Minibinder design against antibiotic biosynthesis monooxygenase

The target is an antibiotic biosynthesis monooxygenase from Comamonadaceae.

Target sequence: MTLQACARAIYWRAKPGQLDAYSAYLNQHVEPVDEEARRQGALRSFMTLVDRTPDAPWTHMRLFVFDSYQSRSSMLTALAAAANTVTPDPQQRAERAVHAATLRDRVGEADFDLQGPLHAA

Starting binder: SNKHVADPAQEIVEREGGSPELQDAARRLERPESPEEMLSQLLILGAGLPADDSDLIIAKANY

Folding the sequences together gives this model.
């Protein structure tokens, strides 16, 4: 495996009036899955950047940091596996996806190389 | 095989040789008309696809 510090951002836009509700949803239902994926070794780290500027094209950028391009390319598989560990019932996960869709829209995604020093966790 | 992050439901159904009903569910999932429709399409896909594939579709919708 060749180490290549890299990242992927998923951009979300909270629906009008739902910015704080989506932040709470992320904390309660999404970040535990992100943390399990990190514990399983699929993510180096993760964070959410919140843009509170009025009329911003996105409100939440979910940023995932990886140690290799291979880990980045497998991100969705890794999150699915972590989600299964945290909440084994797929109907409950589907119902959560439906609820999340009432809070925000997906805007886009982008892949990055990371440049500069990476600090120990 | 490793999958890139952008495997949409339609690509998964096409890869699995899914029926017209599964193809329609995947297409409707891109722009659901209501929360009830979105749930129905996720459940249709879950019943008709291998569990690993349906887990990917649900994860894409969540994460």
């Amino acid at each position: 495996m060749t180490l290549q510090a890299c990242a992927r951002a998923i951009y979300w836009r909270a629906k009008p009036g739902q910015l704080d509700a989506y932040s709470a949803y992320l904390n309660q239902h999404v970040e535990p899955v992100d943390e399990e994926a990190r514990r399983q070794g699929a993510l180096r780290s993760f964070m959410t950047l919140v843009d509170r500027t009025p009329d911003a094209p996105w409100t939440h950028m979910r940023l995932f940091v990886f140690d290799s391009y291979q880990s980045r390319s497998s991100m969705l598989t890794a999150l699915a596996a972590a989600a299964n560990t945290v909440t084994p019932d797929p109907q409950q996960r589907a119902e959560r996806a439906v609820h999340a869709a009432t809070l925000r829209d997906r805007v886009g995604e982008a892949d990055f190389d990371l440049q500069g020093p990476l600090h120990a966790a | 095989s490793n999958k890139h992050v952008a495997d949409p439901a339609q690509e998964i159904v096409e890869r699995e040789g899914g029926s017209p009903e599964l193809q329609d569910a995947a297409r409707r999932l891109e722009r659901p008309e209501s929360p009830e429709e979105m749930l129905s399409q996720l459940l249709i896909l879950g019943a008709g696809l291998p569990a690993d594939d349906s887990d990917l579709i649900i994860a894409k919708a969540n994460y």

All structures and binding outcomes here are computer predictions, not measurements.

The first variant combines Ala6Val, Leu42Thr and Asn62Gln and ranks far worse than the starting binder, which remains the parent (the best design so far). In the parent, Leu42 rests on target Ala94, Asn62 hydrogen-bonds to target Tyr25 and the backbone of Arg93 and Ala97, and Ala6 makes no lasting contact. The variant has no reliable pose, and the responsible mutation is unclear.

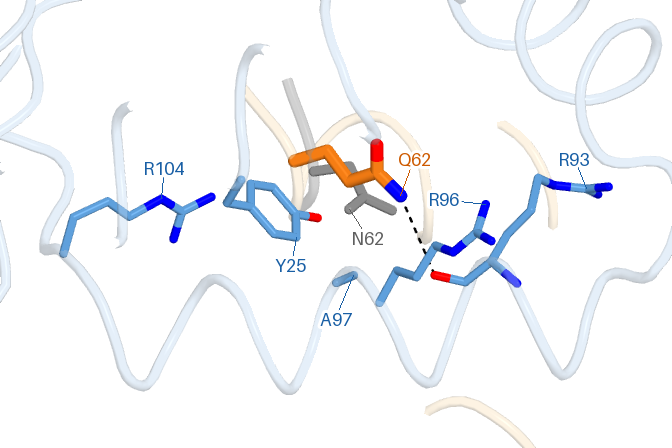
Asn62Gln, with the old side chain gray, the new one orange, and target residues including Tyr25, Arg93 and Ala97 blue. Dashes in these pictures mark polar contacts in a single prediction; the description keeps to bonds found in a majority of the models.

With Asn2Ser, Leu39Ile and Asp55Asn, the binder ranks far worse and cannot be placed with confidence. The parent's Asn2 has no steady partner, but Leu39 lies against target Ala94, Glu95 and Val98, and Asp55 forms a salt bridge with target Arg93. Disturbing either contact could contribute.

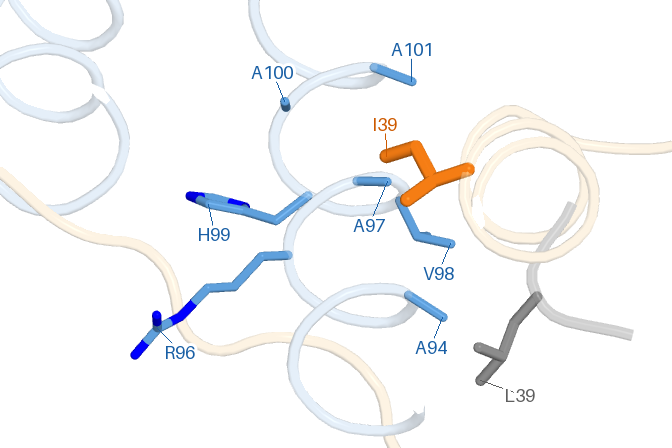
Leu39Ile, laid onto the parent's pose, near target Ala94 and Val98.

Asn2Glu, Val5Tyr and Met38Tyr together rank far worse. Binder position 2 still has no partner, while Tyr5 meets target Met75 and Leu76 where valine only grazed Glu109. Tyr38 keeps methionine's contacts with target Val98 and Ala101 but loses Ala97. The new packing at position 5 is evidently not enough to carry this combination.

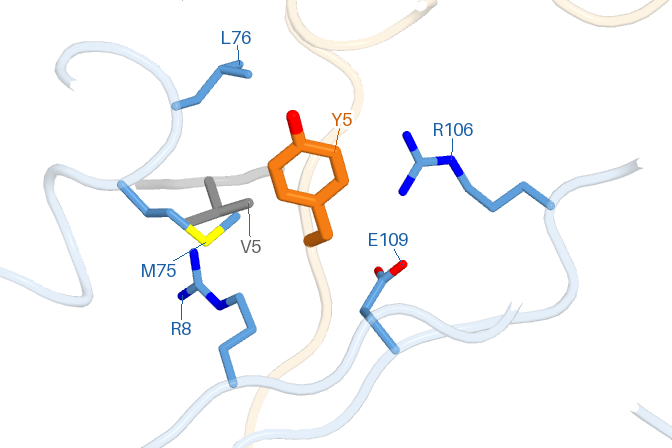
Val5Tyr, with the parent laid onto the new pose, near target Met75, Leu76 and Glu109.

A variant carrying His4Asn, Met38Trp and Asn62Asp ranks far worse, with no dependable pose. His4 has no steady contact in this parent. Tryptophan may crowd the target helix that Met38 lies on, and aspartate lacks the amide that lets Asn62 donate hydrogen bonds to the target backbone, though neither effect is isolated.

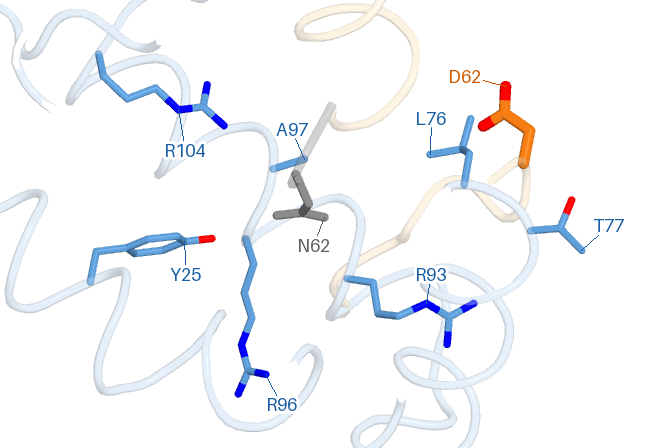
Asn62Asp, laid onto the parent's pose, near target Tyr25, Arg93 and Ala97.

Leu43Gln, Ser54Tyr and Asp55Ser give a variant that ranks far better and becomes the parent. Gln43 hydrogen-bonds to target Gln91, a polar residue that leucine only brushed. Tyr54 lies against target Pro90 where serine had no steady contact, and aromatic rings generally pack well on proline. Ser55 replaces the salt bridge to target Arg93 with a hydrogen bond. Elsewhere, binder His4 gains packing on target Trp12 and Arg106, while binder Met38, Lys60 and Asn62 give up some contacts. The credit belongs to the three mutations as a set.

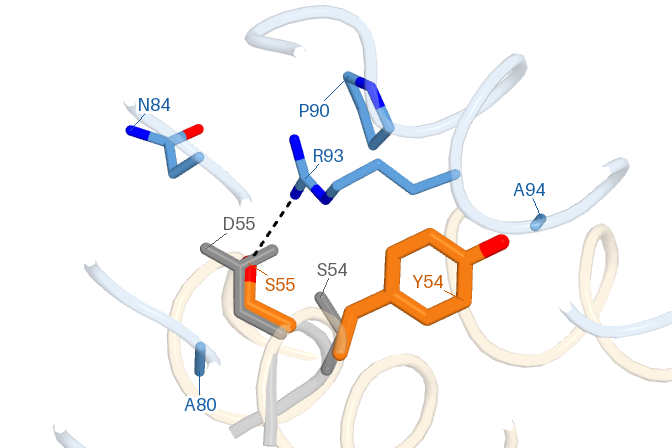
Asp55Ser and Ser54Tyr near target Pro90 and Arg93.

On its own, Leu42Glu ranks far worse than this new parent and leaves the pose uncertain. Leucine covers target Ala94, a nonpolar spot where burying a carboxylate is probably costly.

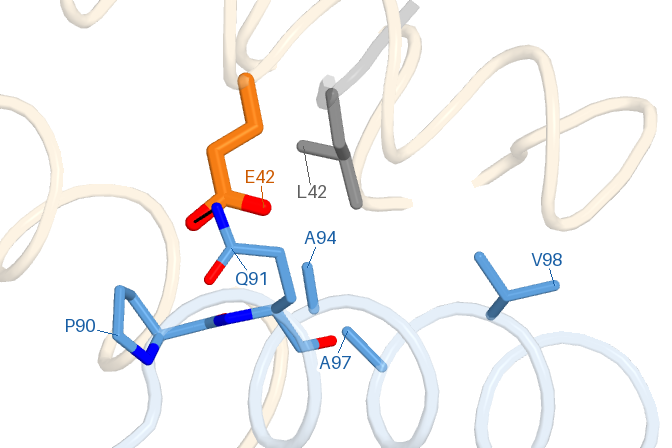
Leu42Glu near target Ala94, Ala97 and Val98.

The combination of Tyr54Asp, Ile58Val and Tyr63Asp ranks far worse, without a trustworthy pose. It removes the Tyr54 ring from target Pro90 and the Tyr63 ring from target Val30, Val33 and Leu79, and it shortens the side chain resting on target Arg93 and Ala94. Losing so much nonpolar surface is a plausible cause.

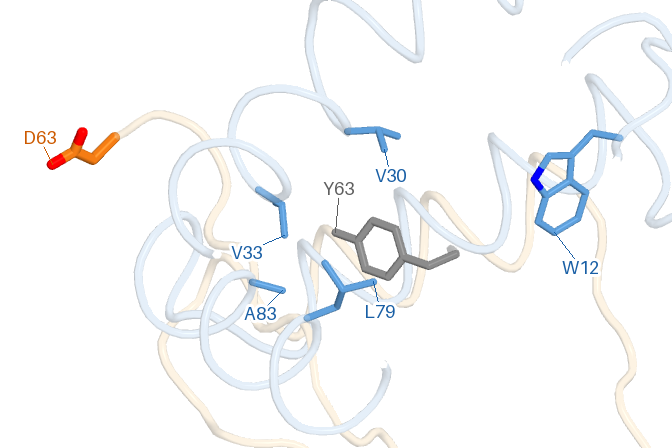
Tyr63Asp, laid onto the parent's pose, near target Val30, Val33 and Leu79.

With Ser55Ala, Ala59Ser and Tyr63His, the variant ranks about the same, and the parent is kept. Ala55 gives up the hydrogen bond to target Arg93. Ser59 stays against target Ala80 and adds a hydrogen bond to its backbone. His63 preserves tyrosine's packing, hydrogen-bonds to target Asp34, and bonds to target Trp12 through its own backbone. The gains and losses may cancel.

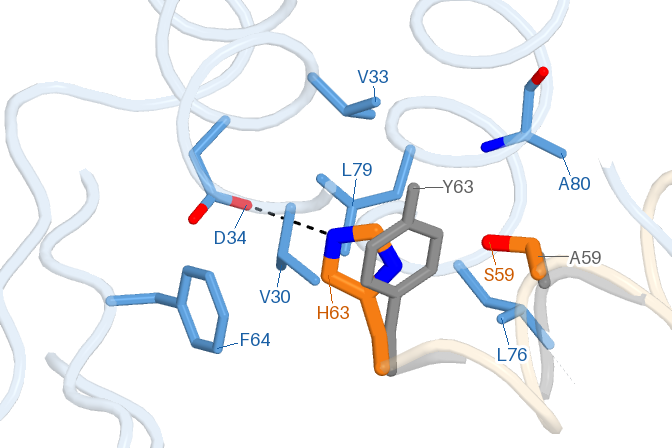
Tyr63His and Ala59Ser near target Val30, Asp34, Leu79 and Ala80.

Leu39Glu, Leu56Pro and Ile58Ala rank far worse as a group, and no convincing pose emerges. All three replace hydrophobic contact residues, including Leu56 on target Leu76 and Thr77. A negative charge near target Glu95, a proline within a binder helix and a gap beside target Ala94 could each do harm.

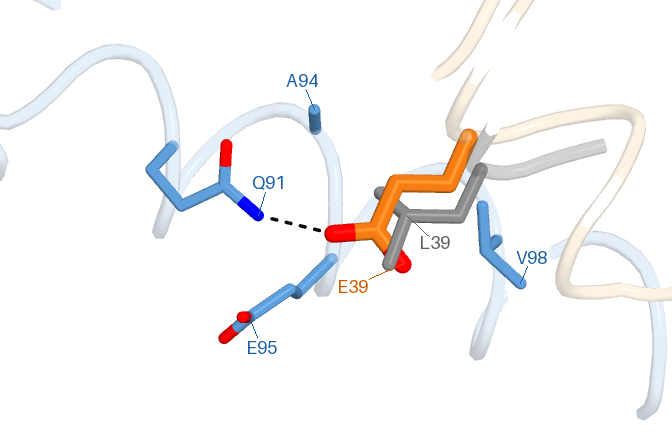
Leu39Glu near target Ala94, Glu95 and Val98.

The single mutation Met38Ile ranks far worse. Methionine spans target Val98 and Ala101, whereas the shorter, branched isoleucine reaches only Val98. Despite some gains elsewhere, binder Leu39 loses target Ala94, and His4 leaves target Trp12 and Arg106. Methionine's slender reach seems to matter here.

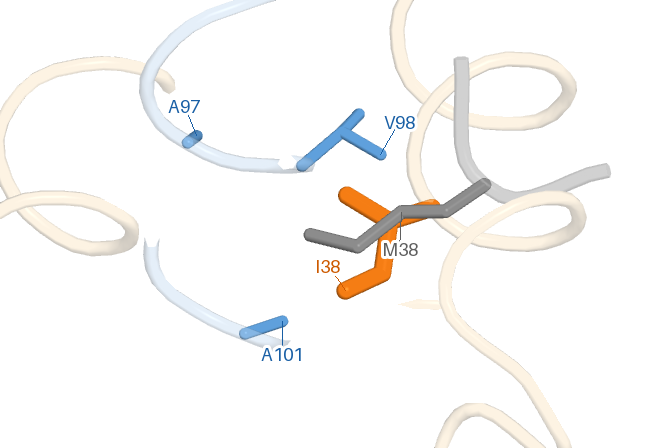
Met38Ile near target Ala97, Val98 and Ala101.

Leu42Ile alone gives a variant that ranks far worse. Leucine sits firmly on target Ala94, but isoleucine merely skims Ala94 and Val98, and binder His4 loses its packing. Because the two side chains are isomers, the result points to a need for shape as well as hydrophobicity.

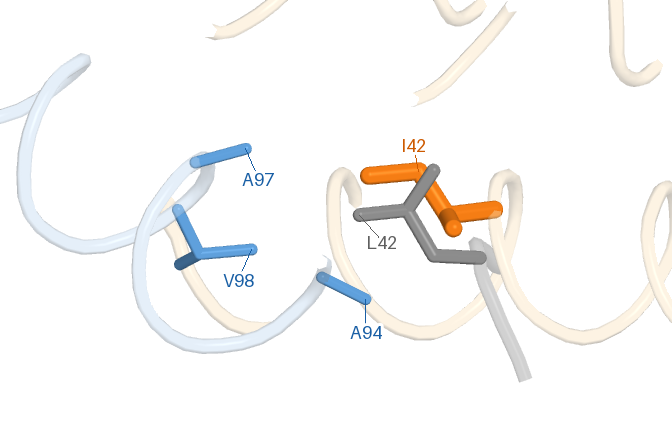
Leu42Ile near target Ala94, Ala97 and Val98.

Combining His4Glu, Leu42Tyr and Tyr63Glu yields a binder that ranks far worse and has no settled pose. Glutamates replace the His4 ring on target Trp12 and Arg106 and the Tyr63 ring on target Val30, Val33 and Leu79, while tyrosine may be too bulky beside target Ala94. Any of these could be responsible.

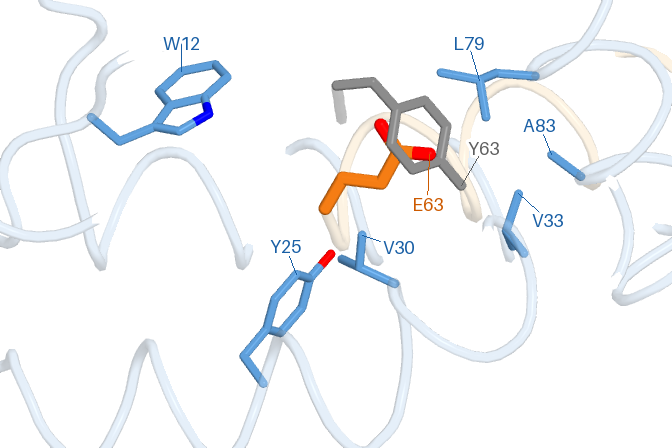
Tyr63Glu, laid onto the parent's pose, near target Val30, Val33 and Leu79.

Glu36Arg ranks better and is carried forward into the parent. Neither side chain makes steady contact with the target, so direct contacts do not explain the gain, and the charge reversal may act indirectly. Elsewhere, binder Ala61 gains target Ala97, Asn62 shifts its packing from target Ala97 to Val30, and Tyr63 loses target Val33 but hydrogen-bonds to Asp34. Binder Pro35 leaves target Thr102.

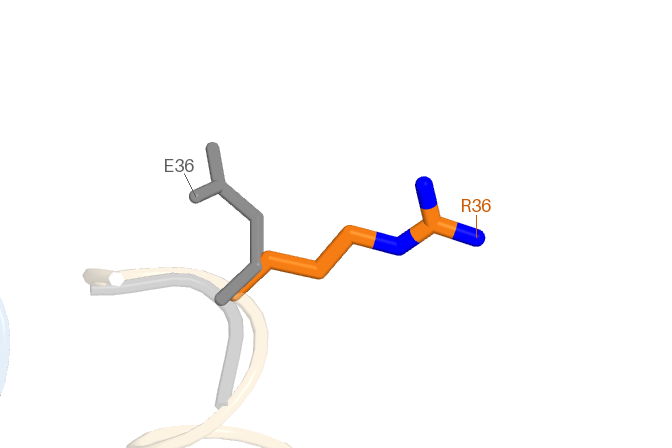
Glu36Arg, with no target residue near enough to be drawn.

In this new parent, Leu42Ile again ranks far worse. Leucine's packing on target Ala94 gives way to glancing contact with Ala94 and Val98, and binder His4 moves from target Trp12 and Arg106 to Glu109. The repeat supports a preference for leucine's shape.

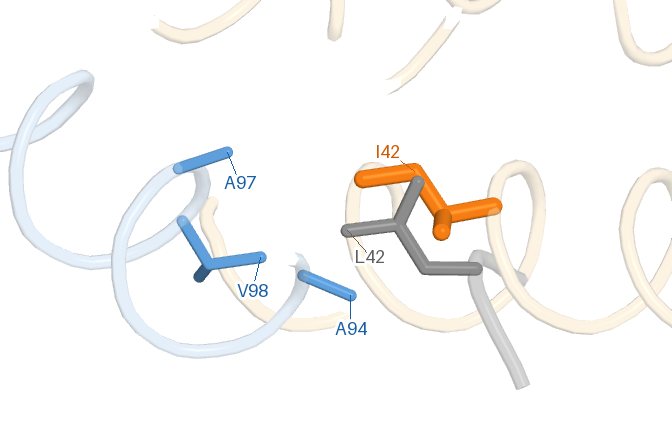
Leu42Ile beside target Ala94, Ala97 and Val98.

The Lys60Val variant ranks worse. Both side chains touch target Leu76, and valine removes a positive charge close to target Arg106, so local contacts do not explain the drop. It may reflect shifts elsewhere: binder Ser1 loses its backbone hydrogen bond to target Asp105, and binder Ala61 and Asn62 lose packing, although Asn62 gains hydrogen bonds.

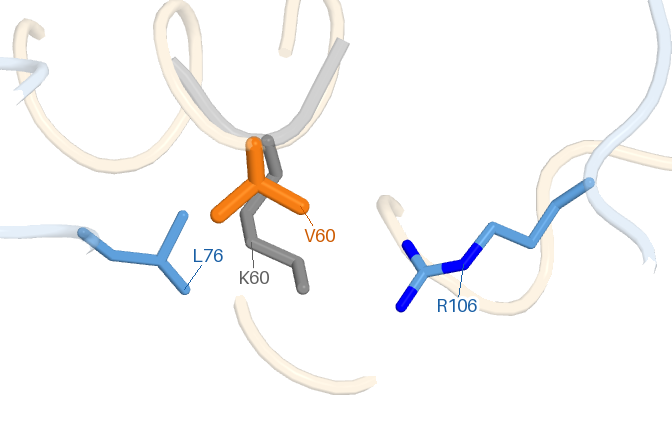
Lys60Val near target Leu76 and Arg106.

With Asn2Gln, Leu56Met and Tyr63Leu, the design ranks far worse. Gln2 bonds to the backbone of target Glu109 where asparagine only grazed Ala101, and Met56 keeps leucine's contact with target Leu76. Tyr63 lies among target Val30, Phe64, Met75 and Leu79, but Leu63 retains only Met75 and trades hydrogen bonds to target Asp34 and Arg106 for a backbone bond to target Arg62. Vacating that patch is a likely cost.

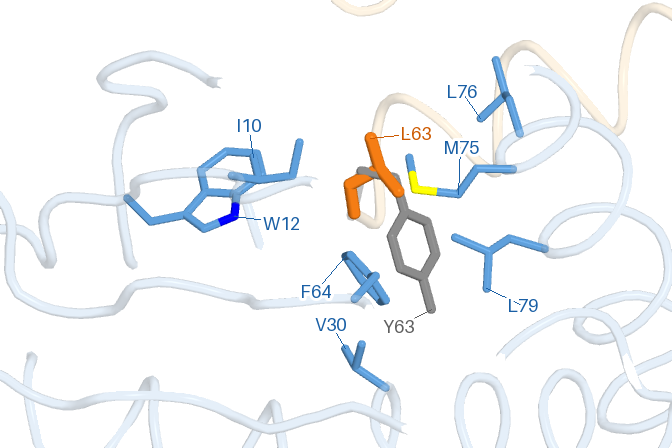
Tyr63Leu near target Val30, Phe64, Met75 and Leu79.

Gln43Ala, Lys60Met and Tyr63Glu together rank worse. Ala43 loses the hydrogen bond to target Gln91, while Met60 stays on target Leu76 without lysine's charge. Glu63 leaves tyrosine's hydrophobic patch for target Ile10 and a salt bridge with target Arg106, close to the like charge of Glu109. The new contacts apparently do not repay the losses.

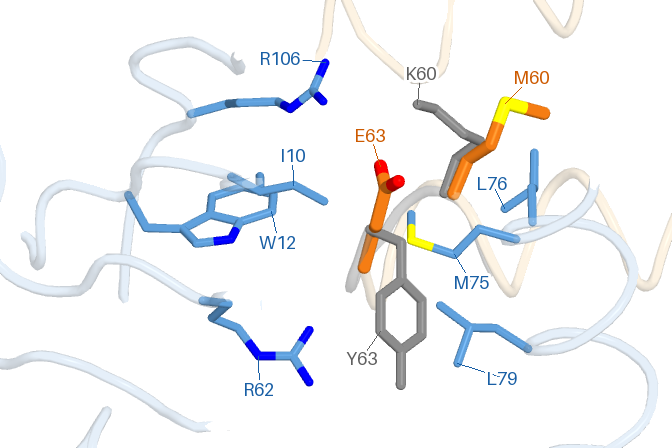
Tyr63Glu and Lys60Met near target Ile10, Leu76 and Arg106.

A variant with Gln43Glu, Ala59Val and Lys60Arg ranks far worse and cannot be reliably placed. It puts a charge on the partner of target Gln91, adds bulk against target Ala80, and keeps a positive charge at the position near target Arg106. This variant cannot separate those effects.

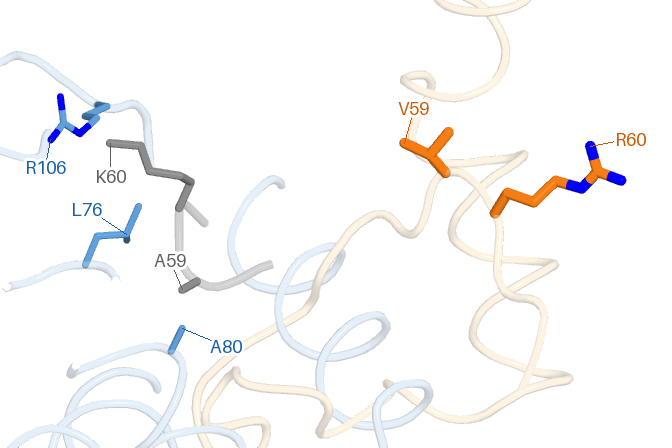
Lys60Arg and Ala59Val, laid onto the parent's pose, near target Leu76, Ala80 and Arg106.

By itself, Ala59Val ranks far worse, also without a dependable pose, so it could account for the previous result. Alanine sits against target Ala80, and serine fitted there in an earlier combination, suggesting room for a small side chain but not a branched one.

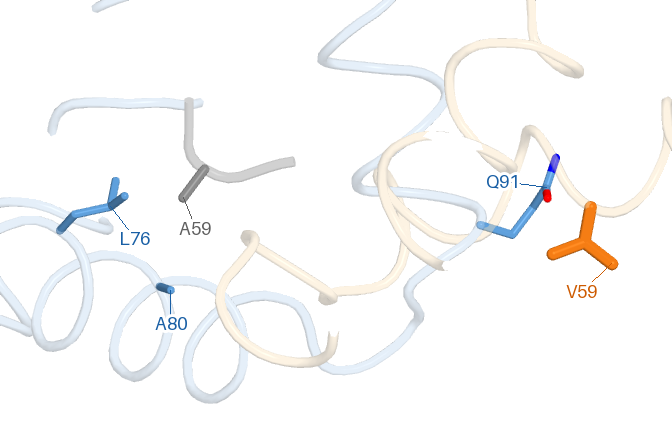
Ala59Val, laid onto the parent's pose, near target Leu76 and Ala80.

The best design carries Glu36Arg, Leu43Gln, Ser54Tyr and Asp55Ser. It ranks far better than the starting binder, and its interface is predicted with confidence.

Final binder: SNKHVADPAQEIVEREGGSPELQDAARRLERPESPREMLSQLQILGAGLPADDYSLIIAKANY

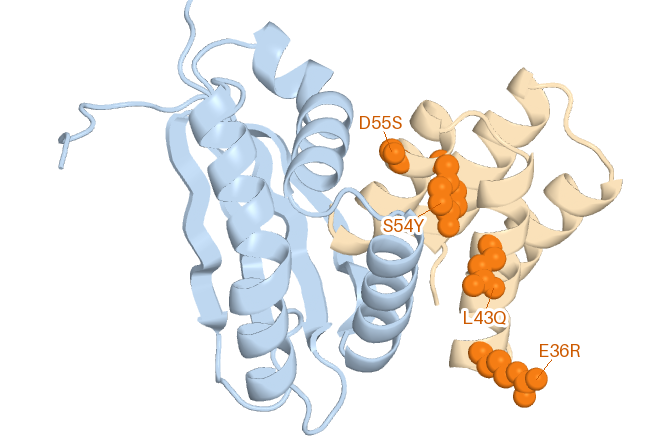
The whole final complex, with the target pale blue, the binder pale orange, and side chains that differ from the start as orange spheres.

The predictions favor a binder with closely fitted hydrophobic side chains along the target helix from Pro90 to Ala101. The clearest preferences are for slender Met38 over target Val98 and Ala101 and for Leu42 on target Ala94, with binder Leu39 and Ile58 completing that surface. Binder Gln43, Tyr54 and Ser55 are favored as a set, offering neutral hydrogen-bond partners to target Gln91 and Arg93 and a ring to Pro90. Arginine is preferred to glutamate at binder position 36, despite making no steady contact.

Around target Leu76 and Ala80, the predictions favor keeping binder Leu56, a small residue at 59, and lysine over valine at 60. Evidence from combined mutations also supports binder Asn62 beside target Tyr25, and an aromatic ring at 63 that can both pack on target Val30 and Leu79 and hydrogen-bond to Asp34. They disfavor isoleucine at 38 or 42, glutamate at 42, valine at 59, and probably acidic or aliphatic replacements for the ring at 63.